Q: What is the target?

A: It is protein N-terminal glutamine amidohydrolase from Clupeocephala, a group of bony fishes, and the sequence may cover just one domain. The binder is a nanobody of 118 residues.

Q: Here is the target: MYEEGISPEFTAITPPRADCVYTSCYCEENVWKLCEHIQSQGTCSLDEVYAVFISNENKSIPIWRQKSSRGSEPVIWDYHVVLLHFNPQAQSFVYDLDTTLPFPCPADVYSREAFRSDGVLKPEFRRQVRDVGVFVFV

And here is the starting nanobody: QVQLQESGGGLVQAGGSLRLSCAASGYTVSKNPSGWYRQAPGKEREFVAAIFRSGFTFYADSVKGRFTISRDNAKNTVYLQMNSLKPEDTAVYYCAALSLDPIITLYWGQGTQVTVSS

Structure prediction before any mutation:
């Protein structure tokens, strides 16, 4: 559900999903390859983007709305990495190369539809999230 | 557990070259991302270069074309070849390791000083 009223200057900062470099099971590398594109094309400042690492101690994190899902079931990843773009207009978009949701996806839609609440998950499946700036590992 | 030891820093004239090394223990460089960061006096630590499991590399714009990150898996060591050095490259250079197992954890070395004189 992409909202009308987004600035005419706002555009996706990556190529269309089908054109992105993708290697299965190399989530962090795929995200940094998106950053390489952004860097080379200047589509935004890399200070506006973050690699978001989703993991837990059990290497068992569920994410819904994934291309490899069976029906409505989540995919259980050992970890997952997506790109978060936070633009100057305070809008947030998630770029997940493995999602069936839009690319980019509004962050609130991604959180609700793909990530979902830990509250109904058994403890071993609860996710830990770390936002890592492309230029700053803090 | 994880220990990172940088070496190869020093004083060099502008236009010169240095090669930094980062010997790792408790951490396998062929299986995890590694990188280099630097910090000049009075400035925030900034990203320089990263190398990933497949051998993919990524560089900050300020060093692209001049610096090359590499690794030797047999020696469990990451390198930074720095060419065409400029006074603005003067900083403490830190090796960084991003462990993916089981929780994302970032480890730092102690740093090695690089000073580029004009």
């Amino acid at each position: 559900m992409y909202e009308e009223g987004i600035s005419p200057e706002f555009t996706a900062i990556t190529p269309p999903r089908a054109d992105c470099v993708y290697t299965s099971c190399y989530c962090e590398e795929n995200v940094w390859k998106l950053c390489e594109h952004i860097q080379s094309q200047g589509t935004c400042s890399l200070d506006e983007v973050y690699a978001v690492f989703i993991s837990n101690e059990n290497k068992s994190i569920p994410i819904w709305r994934q291309k490899s899902s069976r029906g409505s079931e989540p995919v259980i990843w050992d970890y997952h990495v997506v790109l978060l773009h936070f633009n100057p207009q305070a809008q947030s978009f998630v770029y997940d190369l493995d999602t069936t949701l839009p690319f980019p996806c509004p962050a609130d839609v991604y959180s609700r539809e793909a990530f979902r609440s830990d509250g109904v998950l058994k403890p071993e499946f609860r996710r830990q999230v770390r936002d890592v700036g492309v230029f700053v590992f803090v | 557990q994880v220990q990172l030891q940088e070496s190869g820093g020093g004083l060099v004239q502008a236009g010169g070259s240095l090669r930094l090394s980062c010997a790792a223990s408790g951490y396998t460089v062929s299986k995890n991302p590694s990188g280099w960061y630097r910090q000049a006096p009075g400035k925030e630590r900034e990203f320089v270069a990263a190398i990933f499991r497949s051998g993919f590399t990524f560089y900050a714009d300020s060093v692209k074309g001049r610096f090359t990150i590499s690794r030797d898996n047999a020696k469990n060591t990451v390198y930074l070849q720095m060419n065409s050095l400029k006074p603005e490259d003067t900083a403490v250079y830190y090796c960084a390791a991003l462990s993916l197992d089981p929780i994302i954890t970032l480890y730092w070395g102690q740093g090695t000083q690089v000073t580029v004189s004009s």

Where is the site?

A: It spans a helical face bearing the target's E28, E29, W32, E36 and Q39, strands bearing F53, S55 and R130, and loops that include E57, K59, Y79 and F137. Numbering runs sequentially along each chain, without an antibody scheme. Every structure and binding outcome here is a prediction, not a measurement.

Q: The first candidate is F58→Y, in the binder's CDR2. What happens?

A: F58 rests against the target's W32, C35, E36, Q39 and V134. Predicted affinity is far lower than for the starting design, and no reliable pose emerges. The added hydroxyl may be hard to accommodate in this partly nonpolar patch.

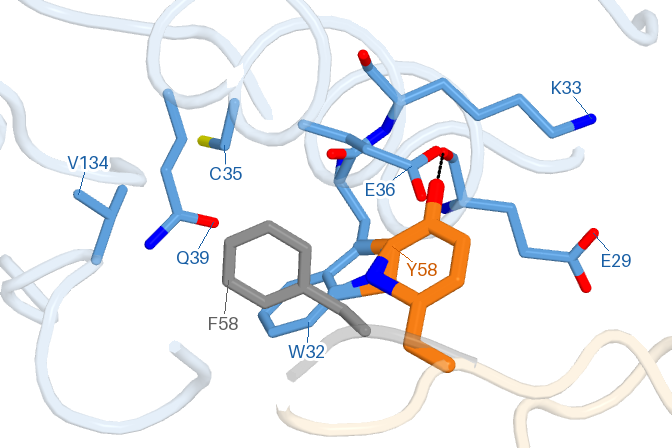
Close-up of F58→Y near target W32, C35, E36 and Q39, with the old side chain gray, the new one orange and target residues blue. Only one of the repeated predictions is pictured each time, with dashes for its possible hydrogen bonds; the text follows the consensus of the predictions, so the two can differ.

Q: What about F52→I with Y59→Q, both in CDR2?

A: F52 lies against the target's E28, E29 and W32, while Y59 hydrogen-bonds to Q39 through its backbone. The pair is computed to be unfavorable, so the starting design stays. The pose is uncertain. Losing the ring beside W32 could matter, but the two substitutions cannot be separated.

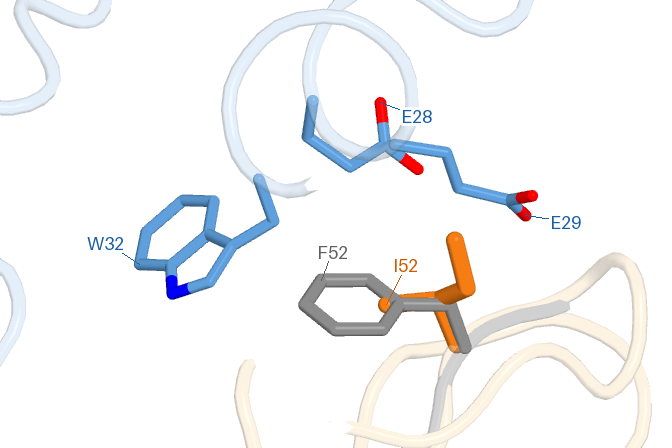
F52→I, overlaid on the earlier design's pose, with target E28, E29 and W32.

Q: And P33→I in CDR1 with F56→Y in CDR2?

A: P33 only grazes the target's E28, and F56 sits on W32, K33 and E36. This candidate is far superior by the score and becomes the current lead. I33 meets E28 and F53, while Y56 contacts K33 and hydrogen-bonds to E36. The binder's L100 also reaches F53 and its I104 reaches R130, though D61 loses a hydrogen bond to Q39. Better nonpolar packing and the hydroxyl's bond may both contribute.

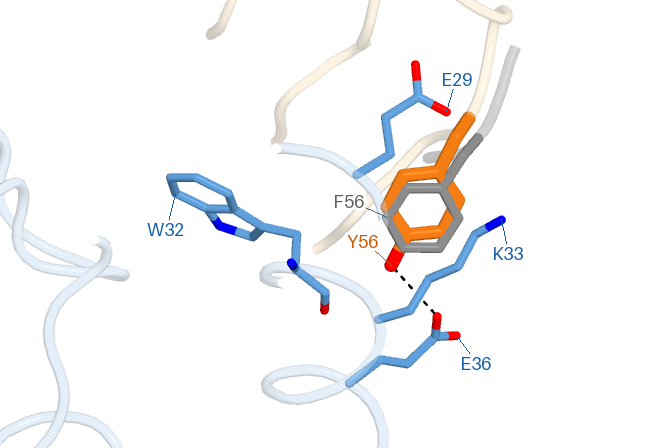
F56→Y with target E29, W32, K33 and E36.

Q: How does F52→Y fare on that lead?

A: The binder's F52 contacts E28, E29 and W32 of the target. Adding a hydroxyl is predicted to destabilize the complex greatly. With no dependable pose, a poor fit for the polar group is only a guess.

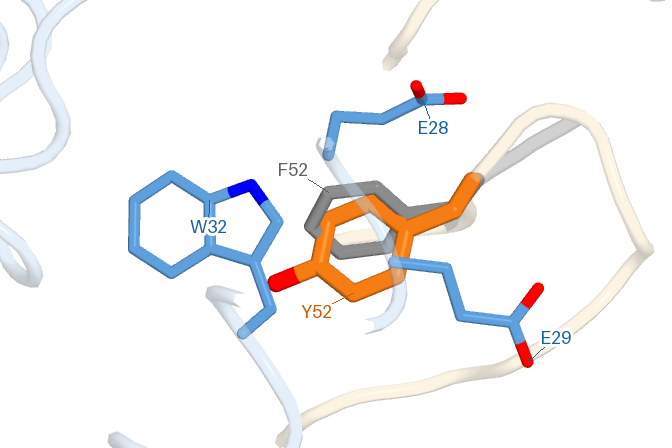
F52→Y with target E28, E29 and W32.

Q: What of A96→E, at the base of CDR3?

A: A96 makes only glancing contact with the target's F137. The candidate is much less likely to bind, by the model, and has no well-defined pose. A larger, charged side chain probably suits this aromatic neighborhood badly.

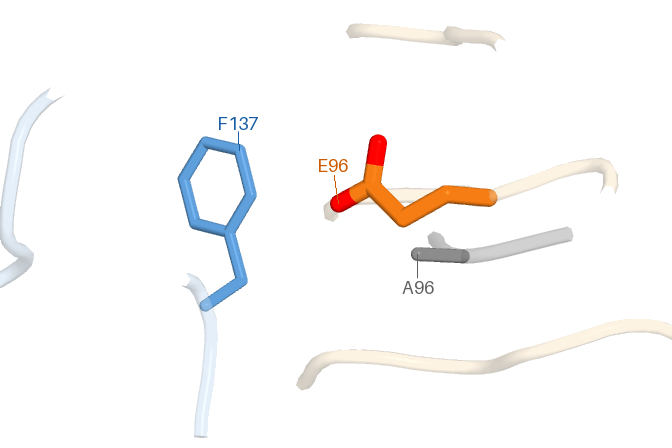
A96→E beside target F137.

Q: And P102→G, further along CDR3?

A: P102 leans on the target's E57. Predicted affinity is higher, and this becomes the current lead, carrying I33, Y56 and G102. The glycine merely brushes S55, N56, E57 and K59. However, the binder's L100 and I104 now reach Y79, and I104 gains a backbone hydrogen bond to S55 while giving up its packing against R130. Replacing rigid proline probably lets the loop settle more closely.

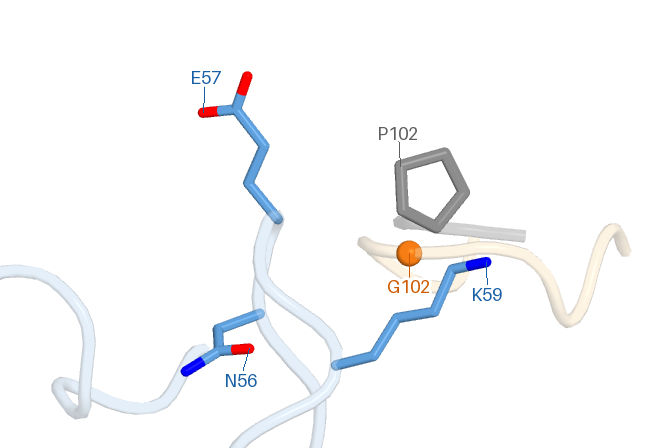
P102→G with target N56, E57 and K59.

Q: What does I33→E do?

A: The binder's I33 touches the target's E28 and F53. The substitution is computed to be strongly unfavorable. E33 puts a negative charge next to E28, which likely repels it, and no longer meets F53. The binder's F52, Y56 and L100 also lose contact with E28, W32 and F53, respectively.

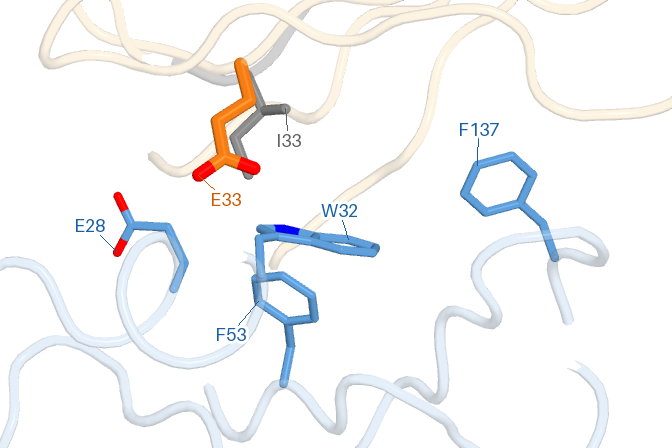
I33→E with target E28, W32, F53 and F137.

Q: Suppose F58→Y is paired with L100→I in CDR3?

A: F58 covers the patch around the target's W32 and V134, and L100 touches F53 and Y79. The candidate is far inferior by the score. No trustworthy pose results, so the role of isoleucine's different branching is unclear, especially as Y58 already fares poorly alone.

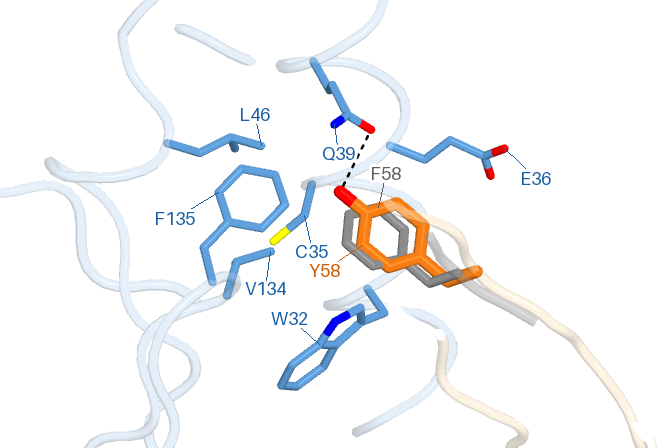
F58→Y with target W32, C35, E36, Q39 and V134.

Q: How about G102→L with I103→L?

A: G102 skims the target's S55, N56, E57 and K59. I103 contacts N56, E57 and Q128, and shares a backbone hydrogen bond with N56. Predicted affinity is much lower. L102 finds no stable partner, and L103 keeps only E57 and Q128. The binder also loses the salt bridge from D101 to K59, the backbone bond from I104 to S55 and I33's contact with F53. Bulk at 102 may distort the loop, though neither substitution is isolated.

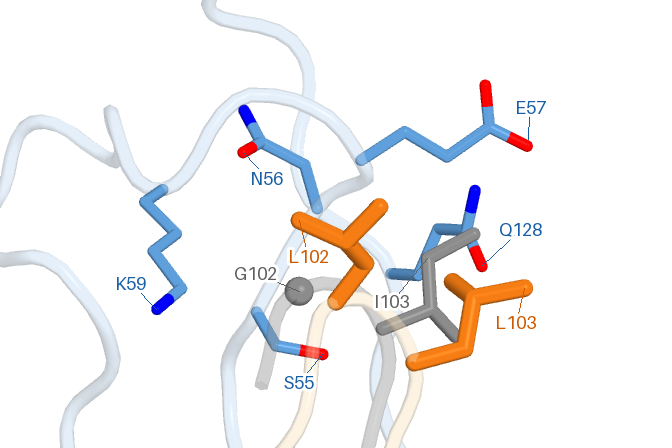
G102→L and I103→L with target S55, N56, E57, K59 and Q128.

Q: And I104→L, also in CDR3?

A: I104 nestles against the target's F53, S55 and Y79, with backbone hydrogen bonds to S55 and R130. The swap is predicted to destabilize the complex. L104 touches F53, S55 and R130, but loses Y79 and the S55 bond, and the neighboring I103 slips off N56 and Q128. New contacts from the binder's G102 to S55 and Y56 to E29 apparently do not compensate. Isoleucine's branching near the backbone may hold the loop in a better shape.

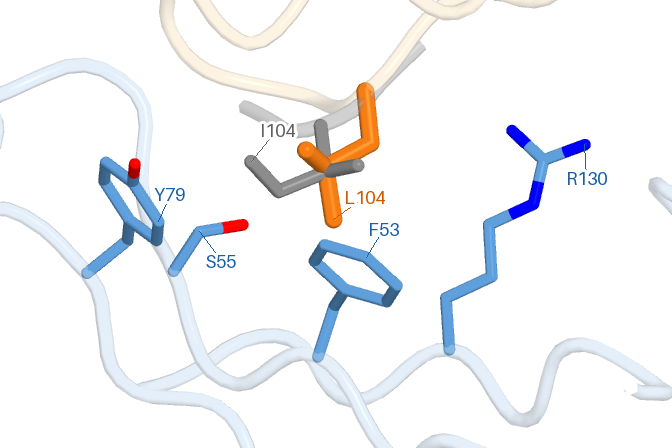
I104→L with target F53, S55, Y79 and R130.

Q: What does F52→Y do now that the lead has G102?

A: F52 still sits against the target's E28, E29 and W32. By the model, this candidate is far less likely to bind. Y52 hydrogen-bonds to W32 and still touches E29, but leaves E28. The hydroxyl may shift the ring from its preferred seat, at a cost the new bond cannot repay.

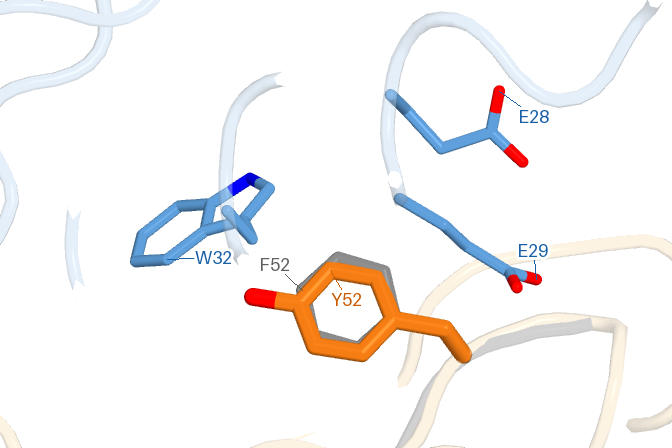
F52→Y with target E28, E29 and W32.

Q: What about I33→L with G102→Q?

A: I33 contacts the target's E28 and F53, while G102 lightly touches the stretch around E57. Together the substitutions are computed to be highly unfavorable. L33 keeps E28 but misses F53, and Q102 touches E57 and hydrogen-bonds to its backbone. The binder's D101 loses its salt bridge to K59, and I104 loses Y79. That bridge also disappears in the L102 candidate, hinting that the loop needs a small residue here, although I33→L may share the blame.

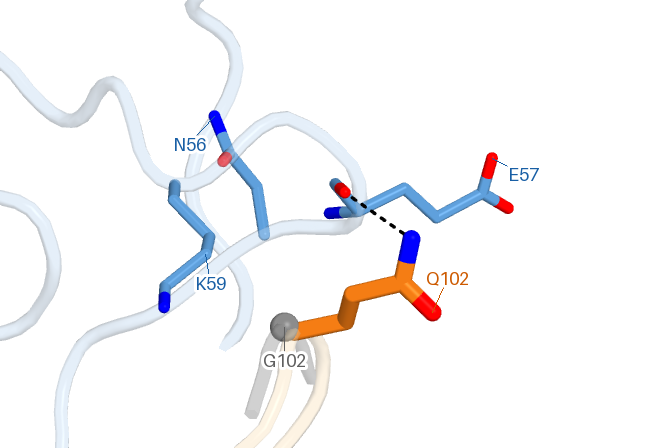
G102→Q with target N56, E57 and K59.

Q: And S54→E in CDR2 with L100→F?

A: S54 touches the target's Y26 and hydrogen-bonds to E29 through both backbone and side chain. L100 rests on F53 and Y79. Predicted affinity is far lower, and the pose is unresolved. Glutamate would plausibly repel E29, but the larger ring at 100 could also be responsible.

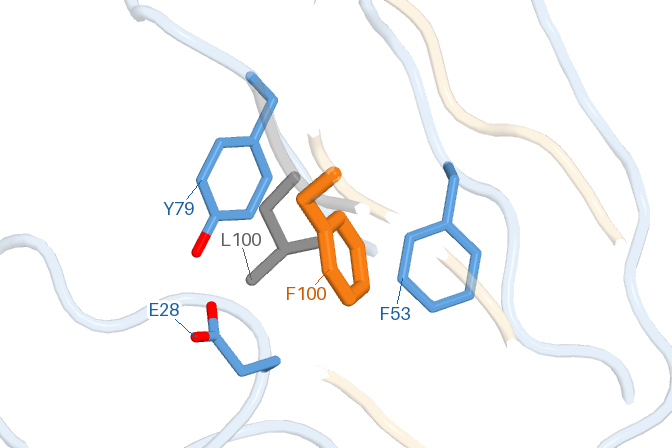
L100→F with target E28, F53 and Y79.

Q: How does F58→Y combine with I103→L?

A: F58 contacts the target's W32, C35, E36, Q39 and V134, and I103 lies along N56, E57 and Q128. The result is inferior by the score. Both new residues keep those contacts, and Y58 adds a hydrogen bond to Q39, but the binder's I104 loses its backbone bond to R130. That loss may matter, though the contacts do not clearly explain the outcome.

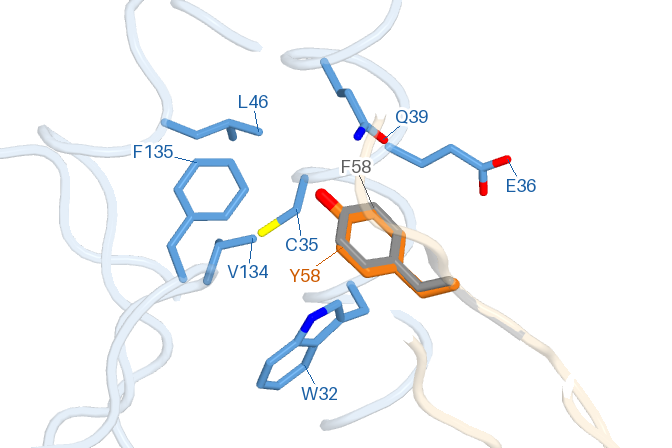
F58→Y with target W32, C35, E36, Q39 and V134.

Q: What about S54→N with L98→F in CDR3?

A: S54 engages the target's Y26 and E29, and L98 touches F53. This pair is predicted to destabilize the complex severely. Yet N54 retains the bonds to E29, and F98 reaches R130 and V132 as well as F53. The contacts offer no explanation, although strain from larger side chains is possible.

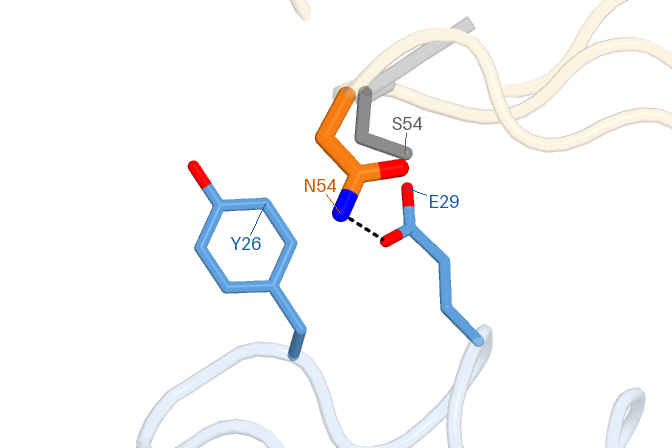
S54→N with target Y26 and E29.

Q: And L100→F alone?

A: L100 lies on the target's F53 and Y79. The model makes this candidate much less likely to bind. F100 keeps both contacts and adds E28, but the binder's I33 loses F53 and its Y56 loses W32. The ring probably crowds its neighbors out of position.

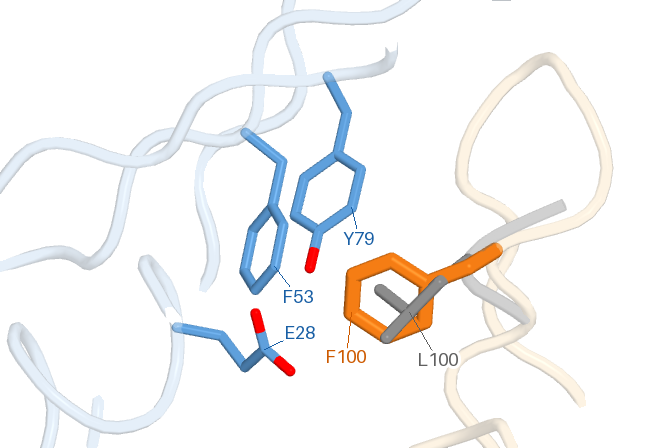
L100→F with target E28, F53 and Y79.

Q: Which design is best overall?

A: The one carrying P33→I, F56→Y and P102→G. Its predicted affinity is far higher than the starting design's, and its interface is modelled with confidence.

Its sequence is: QVQLQESGGGLVQAGGSLRLSCAASGYTVSKNISGWYRQAPGKEREFVAAIFRSGYTFYADSVKGRFTISRDNAKNTVYLQMNSLKPEDTAVYYCAALSLDGIITLYWGQGTQVTVSS

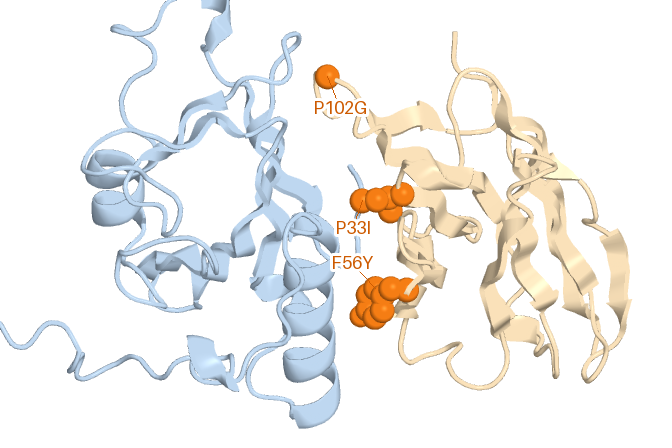
The whole final complex, with the target pale blue, the binder pale orange and side chains that differ from the start as orange spheres.

Q: So what does this target want from a binder?

A: On the helical face, the predictions favor phenylalanine at binder positions 52 and 58 against the target's W32, with a small S54 bonding to E29. Y56 bonds to E36, though it is only assessed together with I33. Around the target's F53 and Y79, they favor the aliphatic I33, L98, L100 and I104, with a flexible G102 in CDR3.

Several unvaried binder residues also support the modelled interface. R53 and D101 form salt bridges with the target's E28 and K59, while framework residues Y37, F47 and W108 cover the patch formed by F135 and F137.

The predictions argue against acidic side chains facing the target's E28 or F137, hydroxyls on the binder's rings at 52 and 58, a ring at 100, leucine at 104 and, less certainly, bulk at 102. They favor preserving the fit of neighboring residues over simply adding a contact or hydrogen bond.